The target is a HEPN domain-containing protein.

Target sequence: MRKDKRSEAKSWFTQAHAEFNDALDLEKRCRFYLSLFLYQQAAEKALKAFLFSRGEEELFTHSVKELIDIALSYDKAFEGIKSAKDLDRYYIPTRYPNGLAGNVPSEFFDKPEECEAAQALAKSVIELVERKIR

Starting binder sequence: MERTNAEAIAEIRFLLRTLRELIRSGTLDEEDRREVEFYIFALYEALDELERDPGEDAAPYNSLINQARDVAAQYQRLAERR

In silico complex, binder last:
């Protein structure tokens, strides 16, 4: 049995929770750009935690969509959180400092409504994974 | 472990120097370069906010700083292999 796989899953999930809590704090401080980044990171790490718990060995992608697609091959419950793929725009735009149309990138993420939506998406991923890895 | 504001700023500056040197070295493939560039921009955003408000608690930036440190260490090892 690969004991490190359960231990690794636990470690990734702990990081996901830490990132989610930091995102919540930054959102309260109106640091929406960084908060959105951490919501995407939290969802990504939670999904990786689930996949490592199911025996995946290497996960190179940062895409929540790709990770959900893999998770669906193990558990159809992940169908209910497919909308979390929308978090991927907070990974791609921030890797690309002038890739967004219009003003500076921080102004694209200066909307509390976007942050509230991202929070809900990341929370739904974390809660589902928590139920599945115990 | 919680960082003071001054400790966070110092670590961010060190990481920015390290990550920018990785970009300049030309040793990263396209995907790895984009990941490093992401952290560079995120760290500059954090630095700007922490310097603007010296009373701001640095604790919510710990996840970003820890991730950036891990990424820097990973890619420094790759760059040194070449």
């Amino acid at each position: 049995m690969r004991k490190d796989k359960r231990s690794e899953a636990k470690s990734w999930f702990t990081q996901a929770h830490a990132e989610f809590n930091d995102a919540l704090d930054l959102e309260k401080r109106c640091r929406f750009y960084l908060s959105l980044f951490l919501y995407q990171q939290a969802a990504e790490k939670a999904l990786k935690a689930f996949l490592f718990s199911r025996g995946e060995e290497e996960l190179f992608t940062h895409s929540v969509k790709e990770l959900i697609d893999i998770a669906l091959s193990y558990d159809k419950a992940f169908e209910g959180i497919k909308s979390a793929k929308d978090l991927d725009r907070y990974y791609i735009p921030t890797r690309y400092p002038n890739g967004l149309a219009g003003n500076v990138p921080s102004e694209f993420f200066d909307k509390p409504e976007e942050c509230e939506a991202a929070q809900a998406l990341a929370k739904s991923v974390i809660e589902l994974v928590e139920r599945k890895i115990r | 472990m919680e960082r003071t504001n001054a400790e966070a700023i110092a670590e961010i500056r060190f990481l920015l120097r390290t990550l920018r040197e990785l970009i300049r070295s030309g040793t990263l493939d396209e995907e790895d370069r984009r990941e490093v560039e992401f952290y560079i921009f995120a760290l500059y955003e954090a630095l700007d906010e922490l310097e603007r408000d010296p009373g701001e608690d640095a604790a919510p930036y710990n996840s970003l700083i820890n991730q950036a440190r891990d990424v820097a260490a990973q890619y420094q090892r790759l760059a040194e292999r070449r």

All structures and binding outcomes here are computational predictions, and none has been measured.

## Trial 1: Glu31Leu/Glu45Gln

Substituting Glu31Leu/Glu45Gln in the binder was predicted to diminish binding sharply. In the parent sequence, Glu45 on helix 2 rested against the target's Leu34, while Glu31 had no consistent partner. The variant could not be placed reliably on the target, so its contacts offer no explanation.

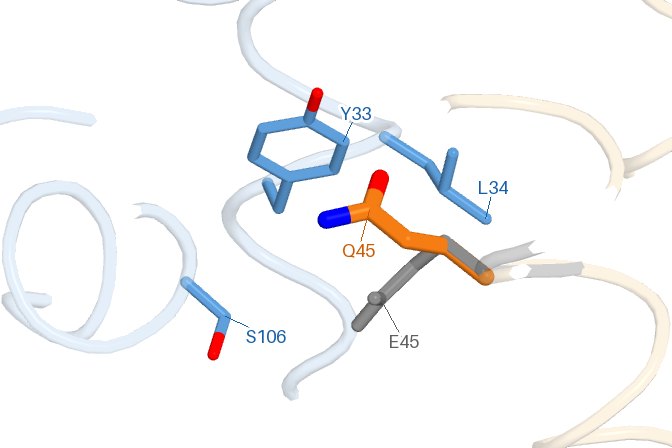
Glu45Gln, overlaid on the parent's pose near target Tyr33 and Leu34, with the old side chain in gray, the new one in orange and target residues in blue. In every panel, a dashed line is a polar contact in that particular model; the text follows the consensus of the predictions, so the two can differ.

## Trial 2: Glu45Lys/Tyr61Phe

Glu45Lys/Tyr61Phe was far inferior by the score. Tyr61, on helix 3, had lain against the target's Leu26 and Leu34, the second of which it shared with Glu45. The pair removed a hydroxyl and reversed a charge beside these leucines, but with no dependable model of the complex, neither change could be singled out.

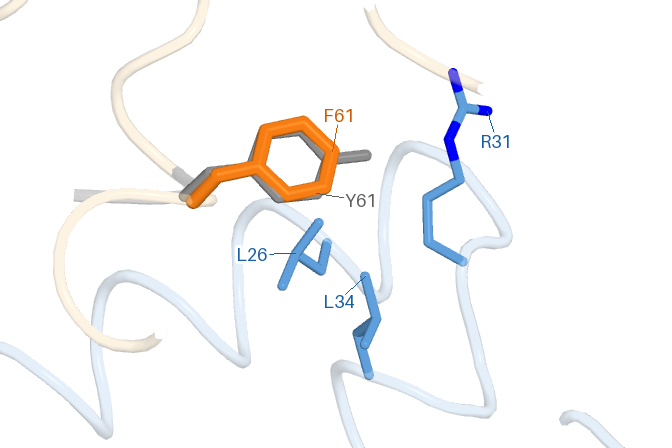
Tyr61Phe with target Leu26, Arg31 and Leu34.

## Trial 3: Tyr39Glu/Glu56Ser

Tyr39Glu/Glu56Ser was expected to hurt. The binder's Tyr39 had leaned on the target's Phe37, whereas glutamate found no lasting contact. In the loop after helix 2, Glu56 had formed a salt bridge with target Arg29, which the short, uncharged serine only grazed. Binder Gln67 also lost its hydrogen bond to target Glu19. These losses apparently outweighed the gains elsewhere, which included a salt bridge from binder Glu45 to target Arg31.

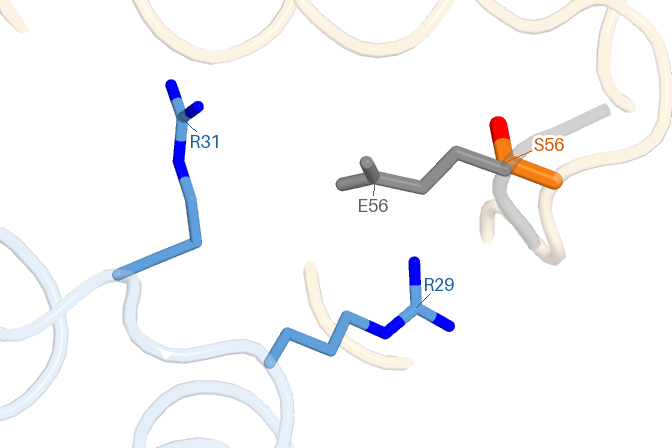
Glu56Ser with target Arg29 and Arg31.

## Trial 4: Ala42Lys/Asp57Asn

The combination Ala42Lys/Asp57Asn was predicted to be deleterious. Ala42 on helix 2 had just brushed the target's Tyr33 and Leu34, and Asp57 in the loop had made a backbone hydrogen bond to target Arg29. A long, charged lysine may suit that nonpolar neighborhood poorly, though the variant's placement was too uncertain to tell.

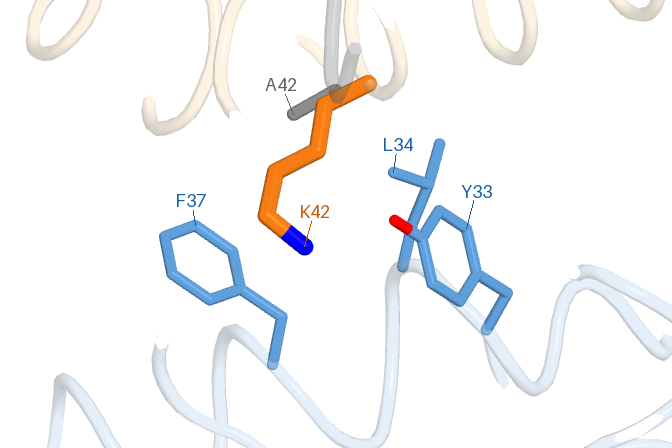
Ala42Lys with target Tyr33, Leu34 and Phe37.

## Trial 5: Glu31Met/Phe41Met

With Glu31Met/Phe41Met, binding was predicted to diminish. Both positions lie on helix 2, and neither had done much in the parent sequence: Glu31 lacked a regular contact, and Phe41 only skimmed the target's Tyr33. No trustworthy pose emerged, and those sparse contacts do not explain the decline.

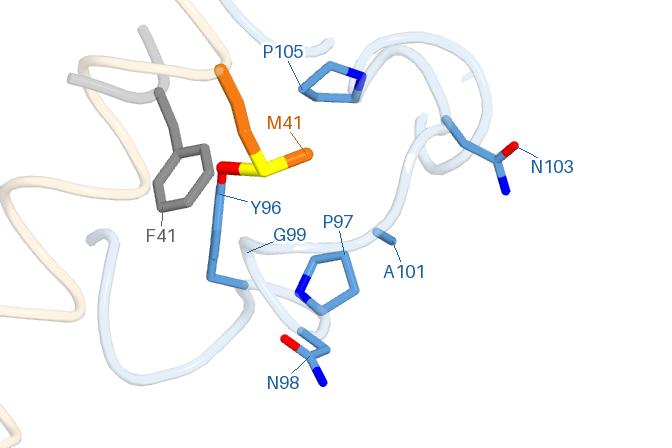
Phe41Met beside the target stretch from Tyr96 to Pro105.

## Trial 6: Pro60Leu/Ser63Arg

Pro60Leu/Ser63Arg was expected to hurt badly. On helix 3, Pro60 had nestled against the target's Asp25, Leu26 and Arg29. Ser63 had touched target Glu19 and hydrogen-bonded to Asp22 through both backbone and side chain. Arginine might seem a natural partner for those acids, but the variant had no convincing pose. Two larger side chains may simply have crowded a close-fitting surface.

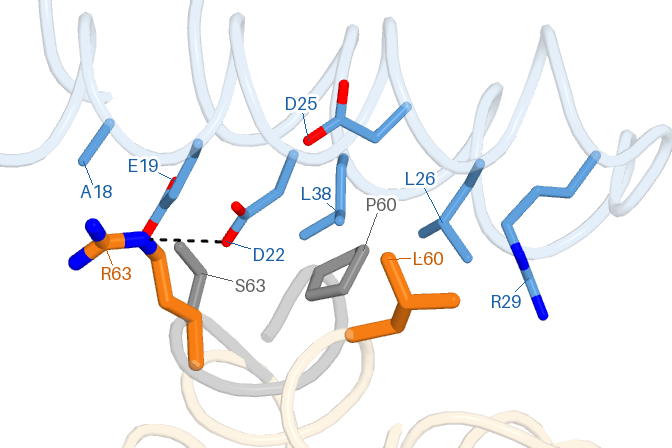
Pro60Leu/Ser63Arg with target Glu19, Asp22, Asp25, Leu26 and Arg29.

## Trial 7: Glu45Asn/Ala46Arg

The score rated Glu45Asn/Ala46Arg far inferior to the parent sequence. Both original residues had faced the target's Leu34, Ala46 only marginally. A polar amide and a bulky cation are plausibly poor company for a leucine, although the complex was too ill-defined to confirm this or divide the blame.

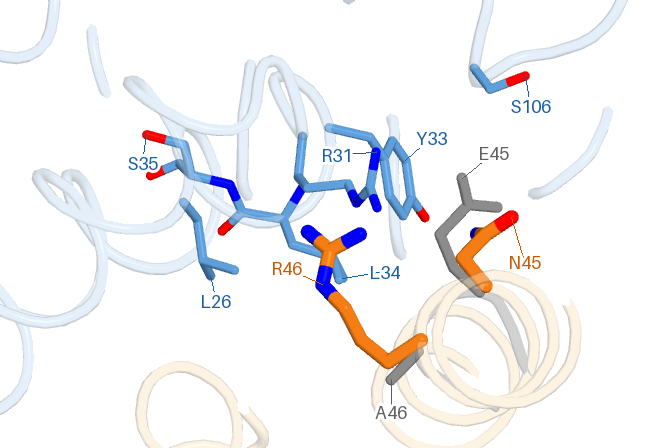
Glu45Asn/Ala46Arg, overlaid on the parent's pose near target Arg31, Tyr33 and Leu34.

## Trial 8: Ala59Gly/Gln67Asn

Ala59Gly/Gln67Asn was predicted to boost binding. On helix 3, glycine made the same faint contact with target Asp22 as alanine had. The shorter Asn67 kept the hydrogen bond to target Glu19 but gave up Gln67's contact with target Gln41. That residue now hydrogen-bonded to the binder's Tyr39, and binder Phe38 reached target Tyr91. The smaller side chains may have let helix 2 settle more closely. Both substitutions entered the parent sequence.

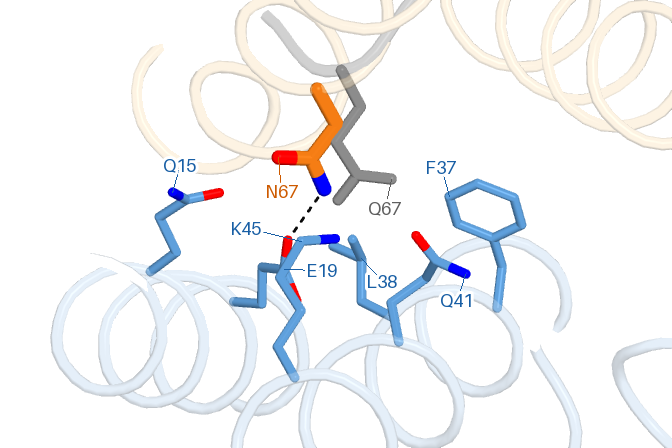
Gln67Asn with target Glu19, Gln41 and their neighbors.

## Trial 9: Glu45Tyr

On its own, Glu45Tyr was expected to hurt. Tyrosine kept the glutamate's contacts with target Tyr33 and Leu34 and extended to Arg31. However, the recently gained Phe38 and Tyr39 contacts disappeared, and binder Leu64 shifted from target Phe37 to Leu34. The large ring seems to have won local contact at the expense of the wider fit.

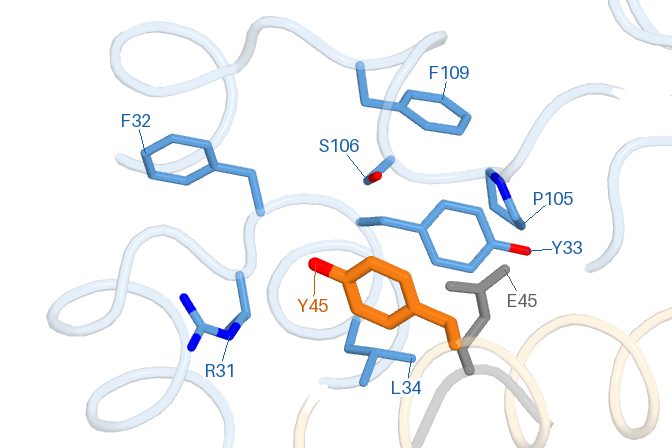
Glu45Tyr with target Arg31, Tyr33 and Leu34.

## Trial 10: Arg34Asp

Arg34Asp was predicted to be neutral. The binder's Arg34 on helix 2 had no stable partner, and aspartate came only into glancing contact with the target's Ile92 and Tyr96. Reversing the charge probably mattered little because neither side chain was engaged. The parent sequence kept its arginine.

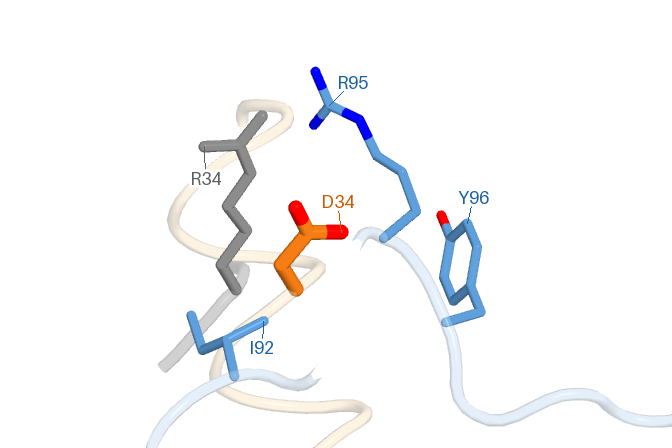
Arg34Asp with target Ile92, Arg95 and Tyr96.

## Trial 11: Glu45Val

Glu45Val was predicted to be beneficial. Valine met the same target residues as glutamate, Tyr33 and Leu34, but with a compact nonpolar side chain. Elsewhere, binder Asp53 gained a salt bridge with target Arg31, and binder Leu64 added contact with Leu34. Taken with the tyrosine result, this suggests a site that favors hydrophobicity of modest size. Val45 was carried forward.

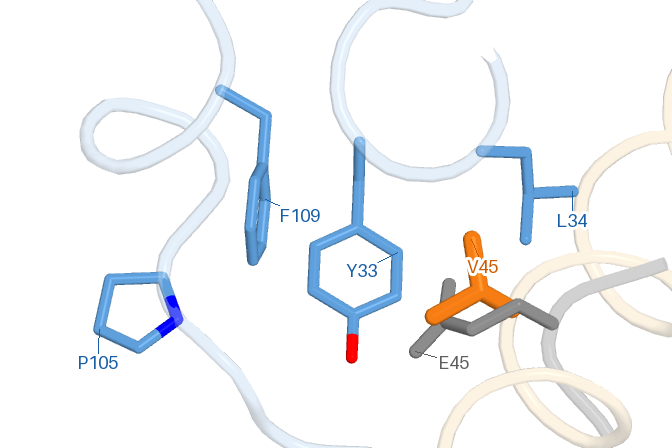
Glu45Val with target Tyr33, Leu34, Pro105 and Phe109.

## Trial 12: Ser63Ile

A single substitution, Ser63Ile, was predicted to diminish binding greatly. Isoleucine has no hydroxyl to replace serine's side-chain hydrogen bond with target Asp22, and it brings greasy bulk up to that acid and Glu19. The model no longer settled on a credible arrangement, so this mismatch is a likely cause but remains an inference.

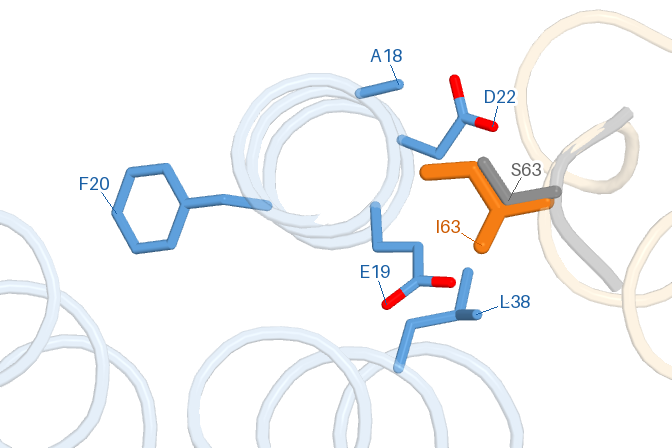
Ser63Ile, overlaid on the parent's pose near target Ala18, Glu19 and Asp22.

## Trial 13: Arg34Asp/Glu35Trp

Arg34Asp/Glu35Trp proved superior by the score. This time Asp34 formed a salt bridge with the target's Arg95. Next to it, Glu35's hydrogen bond to target His62 gave way to a broad tryptophan ring lying against His62 and Tyr91. Since Arg34Asp alone had been neutral in an earlier parent, tryptophan may have supplied the gain or helped position the aspartate, but it was never tested alone. Both joined the parent sequence.

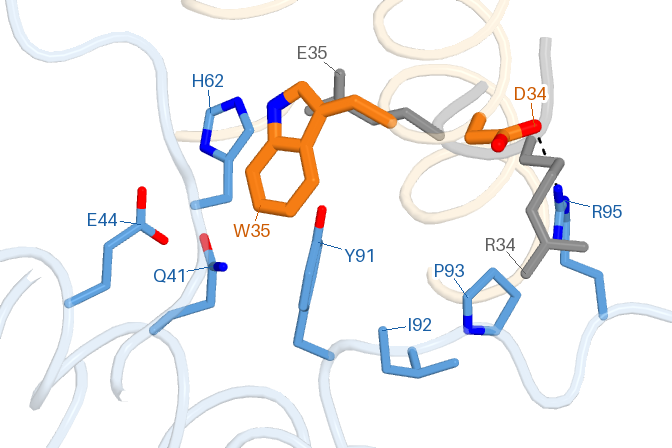
Arg34Asp/Glu35Trp with target His62, Tyr91 and Arg95.

## Trial 14: Phe41Asp/Leu64Ile

Phe41Asp/Leu64Ile was predicted to be deleterious. By now the binder's Phe41 sat against the target's Tyr33 and Tyr96, and aspartate traded both for a contact and hydrogen bond with Thr94. On helix 3, Ile64 retained leucine's contacts with target Leu34 and Phe37 and added Leu38. The lost aromatic packing looks the likelier cause, though the changes were not separated.

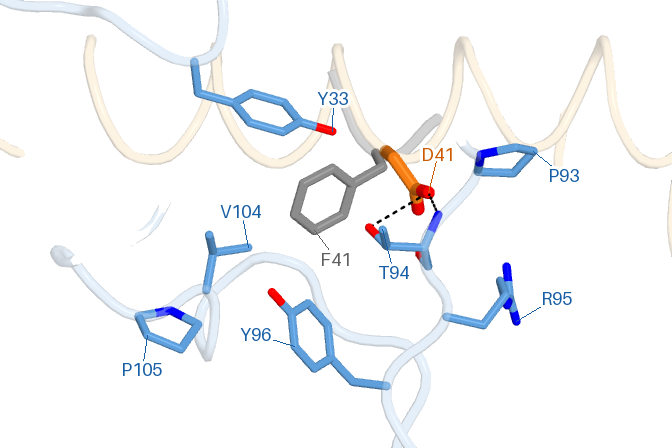
Phe41Asp with target Tyr33, Thr94 and Tyr96.

## Trial 15: Phe38Tyr

Phe38Tyr was expected neither to help nor to hurt. Phenylalanine had fitted against the target's Phe37, Tyr90 and Tyr91. Tyrosine held on to Phe37 and Tyr91 and replaced the Tyr90 packing with a hydrogen bond to its backbone, while binder Phe41 picked up target Thr94. The exchange appears to have been even, perhaps because a hydroxyl must shed water to make such a bond. Phe38 stayed.

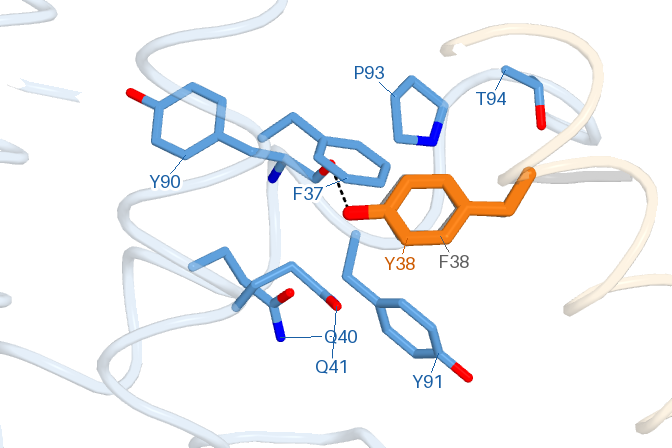
Phe38Tyr with target Phe37, Tyr90 and Tyr91.

## Trial 16: Phe38Tyr/Ser63Thr

The pairing Phe38Tyr/Ser63Thr was predicted to leave binding about the same. Tyr38 again bonded to the backbone of target Tyr90 and also touched Pro93. Thr63 preserved serine's hydrogen bonding to target Asp22 and extended its packing from Glu19 to Ala18 and Asp22. Threonine is branched like isoleucine, so its tolerance points to the hydroxyl, perhaps together with small size, as what this position needs. Neither substitution was adopted.

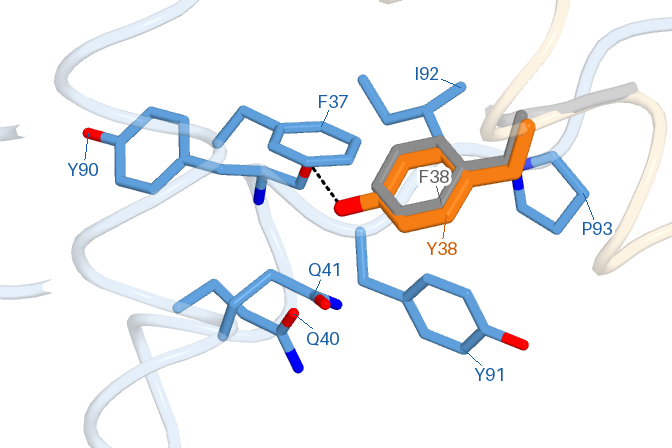
Phe38Tyr with target Phe37, Tyr90, Tyr91 and Pro93.

## Trial 17: Asp34Phe

Asp34Phe was inferior by the score. Phenylalanine lay against the target's Thr94 but could not replace the salt bridge with Arg95. Binder Asp53 also lost its salt bridge with target Arg31, and binder Glu31 came close to the like-charged target Glu66. With Trp35 alongside it, the aspartate now seemed to be contributing.

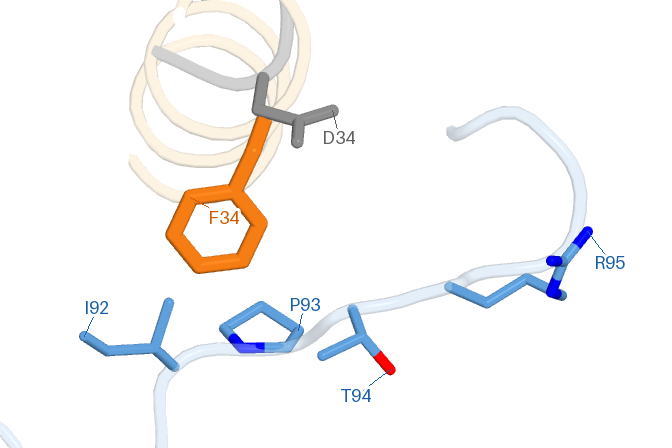
Asp34Phe with target Thr94 and Arg95.

## Trial 18: Tyr39Val/Gly59Tyr

Binding was predicted to diminish with Tyr39Val/Gly59Tyr. Valine kept neither Tyr39's contact with target Phe37 nor its hydrogen bond to target Gln41, presumably for lack of reach and a hydroxyl. Tyr59 gained contact with target Asp25, but binder Asn67 lost its bond to Glu19. As in trial 3, the loss of Tyr39 came with a second change, leaving its share uncertain.

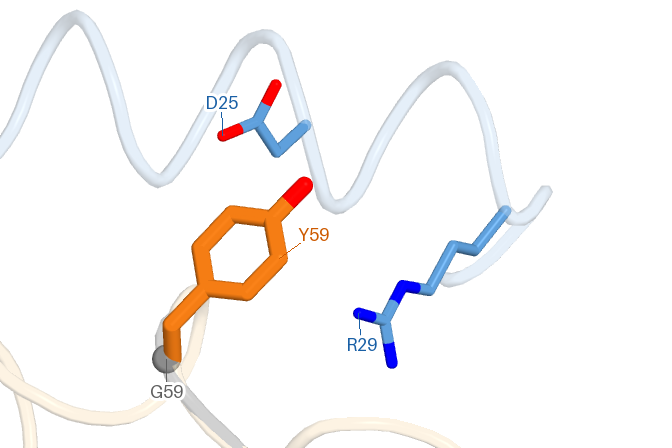
Gly59Tyr with target Asp25 and Arg29.

## Trial 19: Ala42Ile/Tyr61Leu

Ala42Ile/Tyr61Leu was expected to hurt severely. Isoleucine touched the target's Phe37, as Ala42 did in the parent sequence. Leu61 kept tyrosine's contact with target Leu26 but lost Leu34, as did binder Leu64. The hydrophobic cluster around Leu34 thus appears to have loosened, whether because residue 61 was too short, residue 42 too bulky, or both.

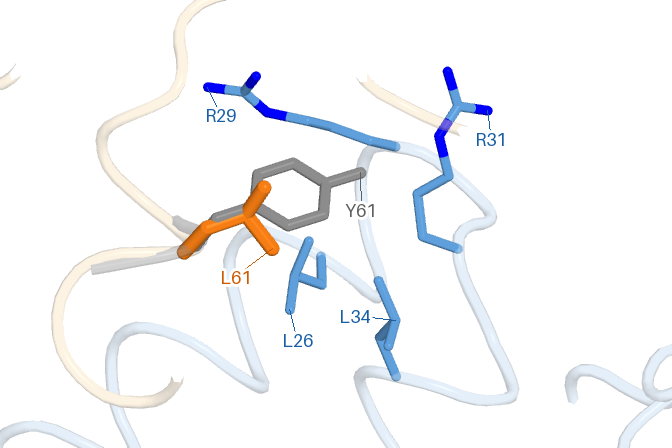
Tyr61Leu with target Leu26, Arg29, Arg31 and Leu34.

## What the predictions favor

The best design was the one from trial 13, carrying Arg34Asp/Glu35Trp/Glu45Val/Ala59Gly/Gln67Asn. It was far superior to the starting binder by the score, and its interface was modelled with confidence.

Final binder sequence: MERTNAEAIAEIRFLLRTLRELIRSGTLDEEDRDWVEFYIFALYVALDELERDPGEDAGPYNSLINNARDVAAQYQRLAERR

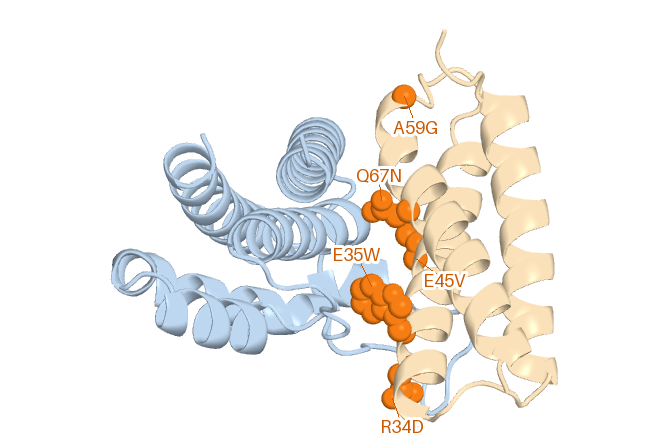
The final complex, with the target in pale blue, the binder in pale orange and side chains that differ from the start as orange spheres.

The predictions favor a closely fitted hydrophobic center over the target's Leu26, Tyr33, Leu34 and Phe37. In the binder, that means a compact nonpolar residue such as valine at 45, with Ala42, Pro60, Tyr61 and Leu64 around it. Aromatic rings at 35, 38, 39 and 41 extend the surface toward the target's His62, Tyr90, Tyr91 and Tyr96, with phenylalanine and tyrosine about equally suitable at 38.

Around this center, they favor matched polar groups. Binder Asp34 pairs with target Arg95, while Asp53 and Glu56 meet target Arg31 and Arg29. Position 63 appears to need serine or threonine for target Asp22, and Asn67 and Tyr39 supply hydrogen bonds to target Glu19 and Gln41.

The clearest changes to avoid, each tested alone, are a large ring at 45, a bulky nonpolar residue at 63 and replacing Asp34 with a nonpolar ring once its salt bridge has formed. Paired substitutions also argue, less directly, against enlarging 42, 46 or 60 and against removing the rings at 39, 41 or 61.